The nanobody covered a helical patch on methylmalonyl-CoA mutase from an unclassified Candidatus Rokubacteria organism. On this surface, small nonpolar side chains of alanine, proline and valine lay among charged arginines and acidic residues. All structures and outcomes described here came from computation, and none was measured in an experiment.

The target sequence, possibly a single domain of the enzyme, was: MGTQVAARRIRVLLVKTGLDGHDRGVLVVAKALSHAGMEVIYGGLHLRPGQIAKVAAEESVDVVGLSSLSDNHRALVPRIMEELKKVGLDDVMVLLGGFIQDEDVPVMKAAGVAEVFGVGTRLEDIAKYIRTHVRPA

The starting nanobody, of 116 residues, was: EVQLQASGGGLVQAGGSLRLSCAASRSISGVVYTGWYRQAPGKQRELVASIFRTGKTAYPDSVKGRFAISRDNAENTVYLQMNSLKPEDTAVYYCNTVDEDGRDFWGQGTQVTVSS

The two are predicted to dock like this:
Amino acid sequence: MGTQVAARRIRVLLVKTGLDGHDRGVLVVAKALSHAGMEVIYGGLHLRPGQIAKVAAEESVDVVGLSSLSDNHRALVPRIMEELKKVGLDDVMVLLGGFIQDEDVPVMKAAGVAEVFGVGTRLEDIAKYIRTHVRPA
Amino acid sequence: EVQLQASGGGLVQAGGSLRLSCAASRSISGVVYTGWYRQAPGKQRELVASIFRTGKTAYPDSVKGRFAISRDNAENTVYLQMNSLKPEDTAVYYCNTVDEDGRDFWGQGTQVTVSS
């Protein structure tokens, strides 16, 4: 009988936020998550919060990963969370990575970010976090 | 441009209460985030309360159940109600807002001193 759930395919939308143009770290993460058996959708640059939510819904993602090297994450992340709620994805896992000041981490988590991964985070730790914390289907 | 005026600090005995106010110079209806922070001498500034435009609030464990943040859009003011105060709550308290455009504004601090 096929009732054993094989490794559940995890779908991750990765988005570079802001205008900083530094997407090299996002592409490295995308490669690592793909090697860990996840399906990665790269959303590109310059997506607005509503566009991010639309793609997340259209692609039926389990995780939205936001990569930021700018100071606008305190406004941008809450707006993204608002848009995700509008499309019924208020329980999707949101991760934030990049250069995030230590004092901003609690704010991001309060906004609903599940985890913040700073510069120097090991790629396998990101993959492990996702595998162990994504809600069961 | 938003100017923030934090007030309501003072000297209070342990177990007492204070209510801090953060008054904005213009409408806060477009503000996506307001936070209260505190900094004691020799310590890093820490977040003690958050309120988002959606009304969602959050608190660290050190103050959860004792502190309550609220917003009055009609008065363009955010409040921090602090109950069951402890000497460890002694600090300068700062408010911060972030608008839709990513601009953030900080008030000057208000001193809270809790005596035993």
């Amino acid at each position: 009988m096929g009732t054993q759930v094989a490794a559940r395919r995890i779908r991750v939308l990765l988005v570079k936020t802001g205008l900083d143009g530094h997407d090299r770290g996002v592409l490295v993460v995308a490669k690592a998550l793909s090697h860990a058996g996840m399906e990665v959708i790269y959303g590109g640059l310059h997506l607005r919060p509503g566009q991010i939510a639309k793609v997340a819904a259209e692609e039926s993602v389990d995780v939205v990963g936001l990569s930021s090297l700018s100071d606008n994450h305190r406004a941008l992340v809450p707006r993204i969370m608002e848009e995700l709620k509008k499309v019924g994805l208020d329980d999707v896992m949101v991760l934030l990575g990049g250069f995030i000041q230590d004092e901003d981490v609690p704010v991001m988590k309060a906004a609903g970010v599940a985890e913040v991964f700073g510069v120097g985070t090991r790629l396998e730790d990101i993959a492990k976090y996702i595998r162990t914390h994504v809600r069961p289907a | 441009e938003v100017q923030l005026q934090a007030s309501g600090g003072g000297l209070v005995q342990a177990g007492g209460s204070l209510r801090l106010s953060c008054a904005a110079s213009r409408s806060i209806s477009g503000v996506v985030y307001t936070g209260w922070y505190r900094q004691a001498p020799g310590k890093q500034r820490e977040l003690v309360a958050s309120i988002f435009r959606t009304g969602k609030t959050a608190y660290p464990d050190s103050v959860k159940g004792r502190f309550a943040i609220s917003r009055d859009n009609a008065e363009n003011t955010v409040y921090l109600q602090m109950n069951s105060l402890k000497p460890e709550d002694t600090a300068v308290y700062y408010c911060n807002t972030v608008d839709e455009d990513g601009r953030d504004f900080w008030g000057q601090g208000t001193q809270v001193t809790v005596s035993s």

Residues were numbered sequentially along each chain, without an antibody numbering scheme. In the starting model, the binder's CDR2 lay against target P78, E82, A110 and A111, and its CDR3 met R74, A75 and R79. CDR1 touched target A75 and V107, while the framework reached E103, P106 and V107.

The first variant, G30N, replaced a CDR1 glycine that had no lasting contact with the target. With this change, the complex was predicted to be more stable. The asparagine made no lasting contact either, so the contacts did not explain the gain. G30N was carried forward in the running best.

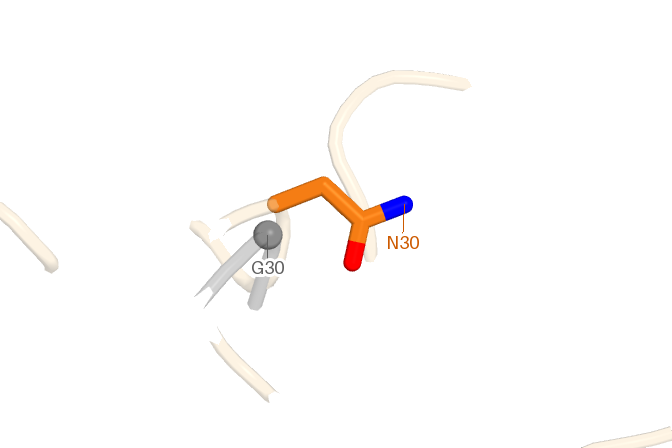
Binder change G30N, with no target residue near enough to draw; close-ups show the old side chain in gray, the new one in orange and any target residues in blue. In every panel, a dashed line is a polar contact in that particular model; only those that persist from model to model count as bonds in the text.

T54Y/G102R altered a CDR2 threonine that rested against target E82 and a CDR3 glycine that formed a backbone hydrogen bond with target N72. In the model, the pair appeared to leave the nanobody far worse at binding. No reliable bound arrangement emerged. Either large side chain may have crowded the interface, but their effects could not be separated.

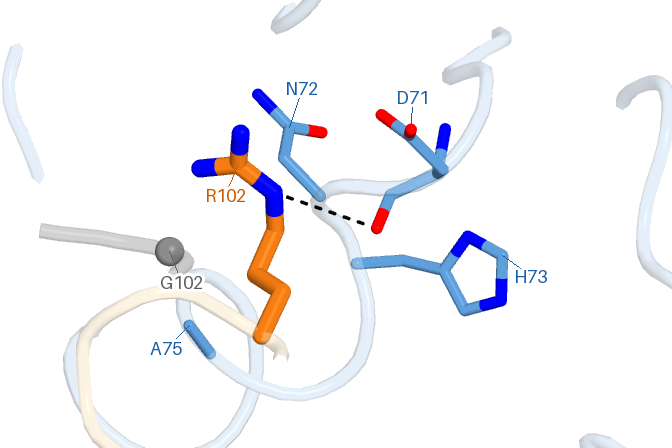
Binder change G102R, with target D71, N72, H73 and A75.

A58T changed a CDR2 alanine that lay against target A110. The variant was predicted to be strongly affinity-lowering, and the binder could not be placed with confidence. A branched, partly polar side chain probably fitted poorly where two methyl groups had met.

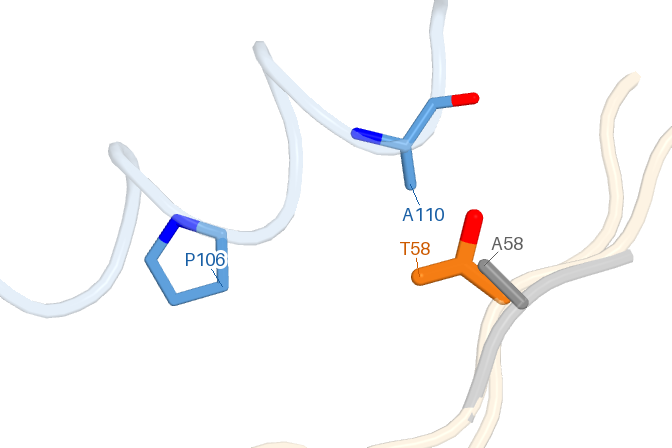
Binder change A58T, laid onto the earlier design's pose, with target P106 and A110.

E100L replaced a CDR3 glutamate that made a backbone hydrogen bond with target R79. The computed complex was much less stable. Leucine lay against R79, but the hydrogen bond was gone. Removing a negative charge beside the arginine may have added to the cost.

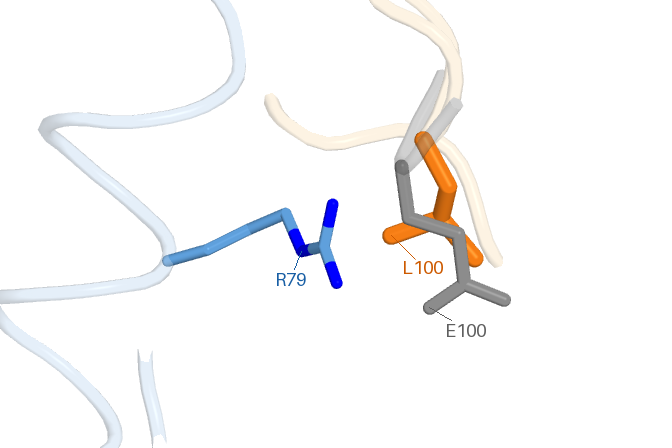
Binder change E100L, with target R79.

F52L changed the CDR2 phenylalanine that covered target P78, A110 and A111. In the model, it appeared to make the nanobody better at binding. Leucine kept the contacts with P78 and A111, and the surrounding interface shifted. Binder L47 left target P106 for E103, which it touched and engaged through a backbone hydrogen bond, while binder R45 lost its salt bridge to E103. Binder K56 exchanged a hydrogen bond to the backbone of target A110 for packing against that residue. The smaller hydrophobic side chain may have let the binder settle more favorably, and F52L was retained.

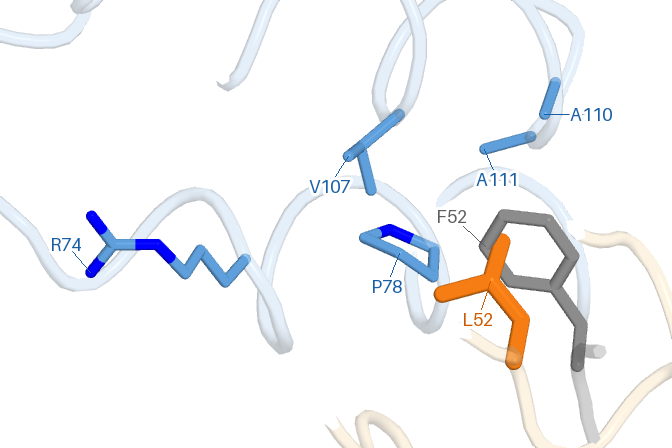
Binder change F52L, with target R74, P78, V107, A110 and A111.

V98I lengthened a CDR3 valine that, in the running best, touched target A75. The prediction classed this variant as sharply affinity-lowering. It yielded no dependable pose, leaving no contacts to explain why one extra carbon cost so much.

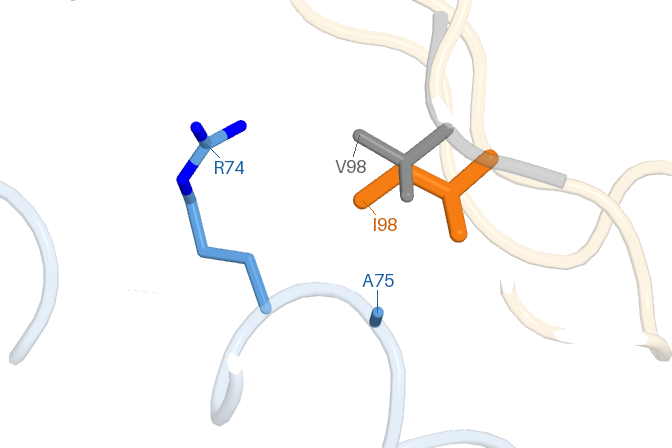
Binder change V98I, with target R74 and A75.

R103E reversed the charge of a CDR3 arginine that had no persistent partner on the target. Once the binder acquired it, the complex was expected to be far less stable. The binding geometry became uncertain, and direct contacts offered no explanation. One possibility was repulsion within a loop that already carried binder D99, E100 and D104.

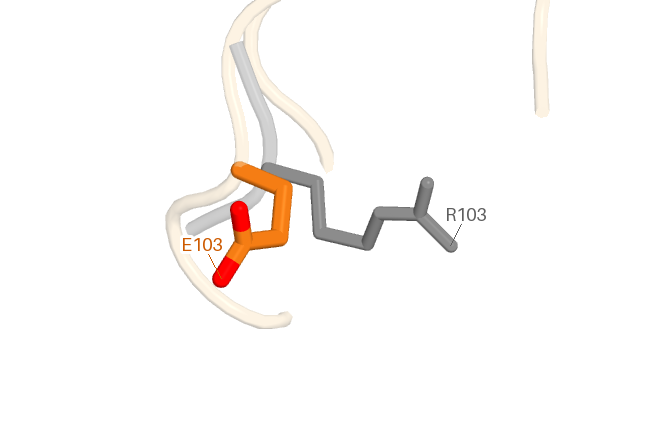
Binder change R103E, laid onto the earlier design's pose, with no target residue near enough to draw.

Y33L replaced the CDR1 tyrosine lying against target R74 and V107. The modelled nanobody appeared about as good at binding as before. Leucine kept both contacts. Elsewhere, binder L52 reached target A110, binder N96 and V98 engaged target R74, and binder V32 lost target A75. Nonpolar bulk seemed sufficient here without the ring or hydroxyl, but the running best kept its tyrosine.

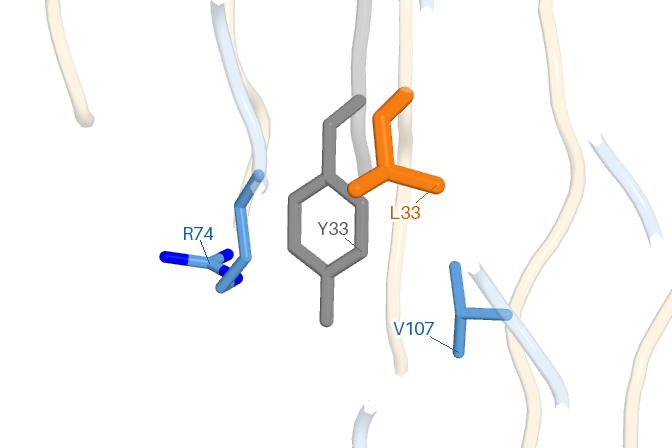
Binder change Y33L, with target R74 and V107.

L52V shortened the CDR2 leucine that touched target P78 and A111. It was predicted to lower affinity greatly, and no bound position could be trusted. Valine branches closer to the backbone and probably lacked the reach that both leucine and phenylalanine had provided.

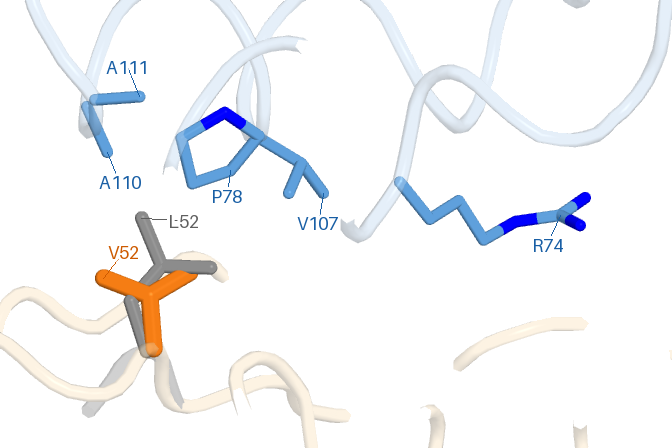
Binder change L52V, laid onto the earlier design's pose, with target R74, P78, V107, A110 and A111.

L52F/V98Q restored phenylalanine in place of the leucine on target P78 and A111, and put glutamine in place of the valine on target A75. With both changes, the complex was computed to be much less stable and had no well-defined arrangement. Since the earlier G30N design differed from this variant only at position 98, suspicion fell mainly on the glutamine, whose polar amide would be a poor partner for alanine.

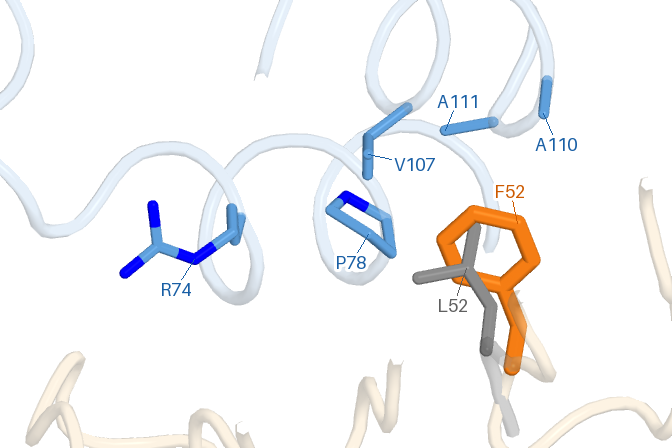
Binder change L52F, with target R74, P78, V107, A110 and A111.

R53K/T54R altered two CDR2 residues at target E82, the arginine that formed a salt bridge with it and the threonine that rested on it. In the model, the nanobody appeared far worse at binding and found no convincing position. Although both new residues were positive, charge complementarity with the glutamate seemed insufficient, perhaps because side-chain shape also mattered.

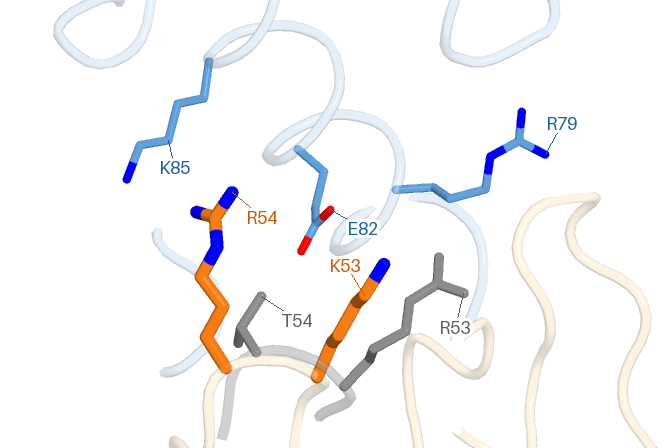
Binder changes R53K/T54R, with target R79, E82 and K85.

T54K/D99Y replaced the same threonine on target E82, along with a CDR3 aspartate that only grazed target A75. The variant was predicted to be strongly affinity-lowering, and its placement was unresolved. Every replacement of T54 had introduced a larger residue, which suggested limited room there, although none had been tested alone.

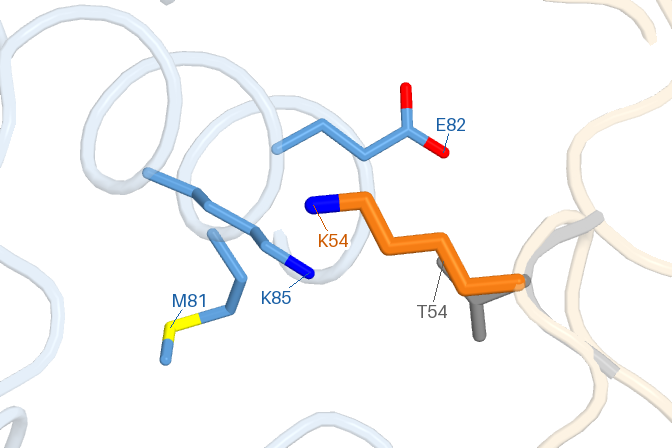
Binder change T54K, laid onto the earlier design's pose, with target M81, E82 and K85.

S50G/D99Y changed two residues with marginal contacts, the CDR2 serine near target V107 and the aspartate near target A75. The resulting complex was predicted to be less stable. Glycine made no consistent contact, and tyrosine still only brushed A75. Binder Y37 and R45 engaged target E103 and binder L52 reached target A110, but binder L47 lost its hydrogen bond to E103 and binder V32 left target P78. Neither change could be blamed individually. Because D99Y allowed a defined pose here, T54K became the likelier cause of the preceding variant's larger decline.

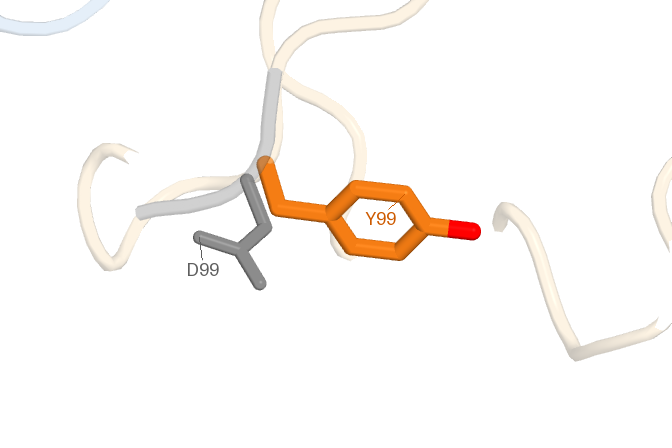
Binder change D99Y, with no target residue near enough to draw.

V98I/D104S combined two CDR3 changes. The valine touched target A75, whereas the aspartate, which had formed a salt bridge with target R74 at the start, no longer held a stable contact. In the model, the pair appeared to leave the nanobody better at binding. Isoleucine lay against both R74 and A75, while serine had no regular partner. As V98I alone had fared very badly, its effect evidently depended on position 104. The smaller, neutral serine may have let the loop accommodate isoleucine, although D104S was never tested by itself. Both changes entered the running best.

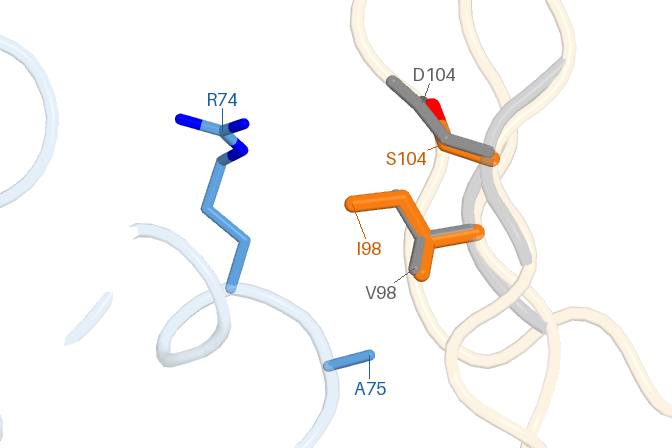
Binder changes V98I/D104S, with target R74 and A75.

T57F/A58P replaced a CDR2 threonine that skimmed target A110 and the alanine that now sat against target P106 and V107. The prediction marked the variant as severely affinity-lowering, with no credible pose. Proline may have distorted the backbone, or phenylalanine may have been too bulky.

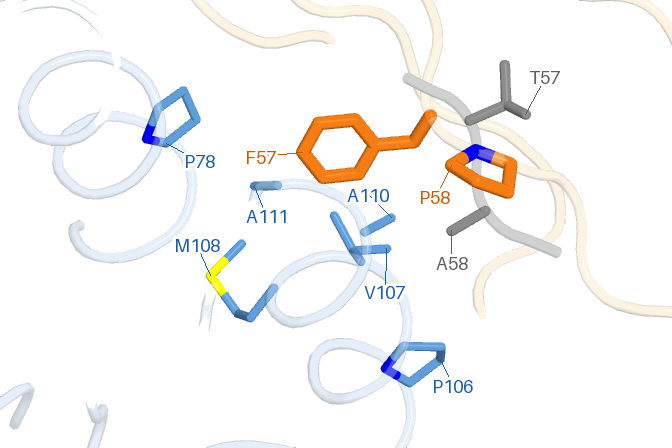
Binder changes T57F/A58P, with target P78, P106, V107, M108, A110 and A111.

Y33K/D99G changed the CDR1 tyrosine on target R74 and V107 and the CDR3 aspartate at the edge of target A75. With these changes, the complex was expected to be far less stable, and its geometry could not be established. Lysine would have brought a positive charge near R74, and glycine may have loosened CDR3, so either could have contributed.

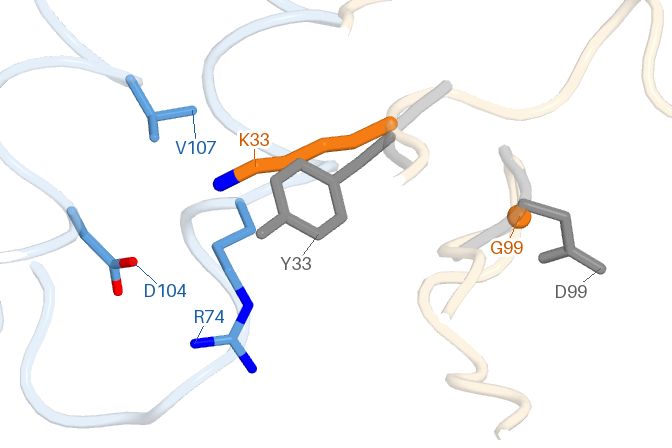
Binder changes Y33K/D99G, laid onto the earlier design's pose, with target R74, D104 and V107.

The best design overall carried G30N/F52L/V98I/D104S. Its interface was modelled with confidence, and it was predicted to bind far better than the starting nanobody.

Its sequence was: EVQLQASGGGLVQAGGSLRLSCAASRSISNVVYTGWYRQAPGKQRELVASILRTGKTAYPDSVKGRFAISRDNAENTVYLQMNSLKPEDTAVYYCNTIDEDGRSFWGQGTQVTVSS

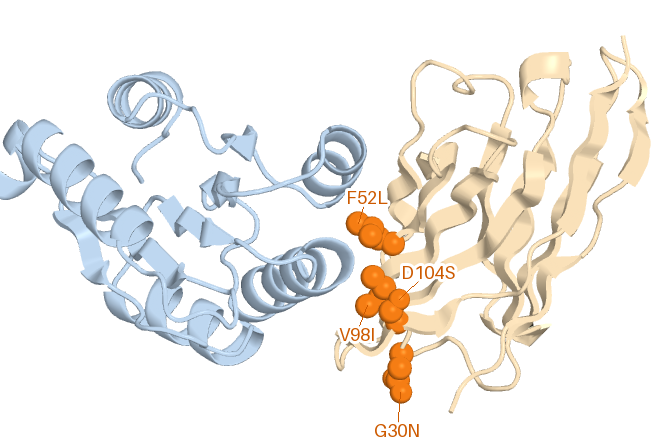
The whole final complex, with the target in pale blue, the binder in pale orange and the side chains that differ from the start as orange spheres.

Taken together, the predictions favored closely fitted nonpolar side chains over the target's alanines, prolines and valine. At binder position 52, facing target P78 and A111, leucine was preferred to phenylalanine and greatly preferred to valine. Position 33 accepted tyrosine or leucine against target R74 and V107, and position 58 did best as a small alanine beside P106 and V107. Position 98 favored a branched hydrophobic residue at target R74 and A75, with isoleucine succeeding only alongside D104S. Binder V32, L47, S50 and K56 supplied further contacts, and N30 helped without a steady one.

At the charged border, the predictions favored keeping binder R53 and the compact T54 at target E82, and binder E100 at target R79. They disfavored leucine at binder position 100, threonine at 58, glutamine at 98 and charge reversal at 103. On the weaker evidence of paired changes, they also argued against large residues at 54, proline at 58 and a positive charge at 33.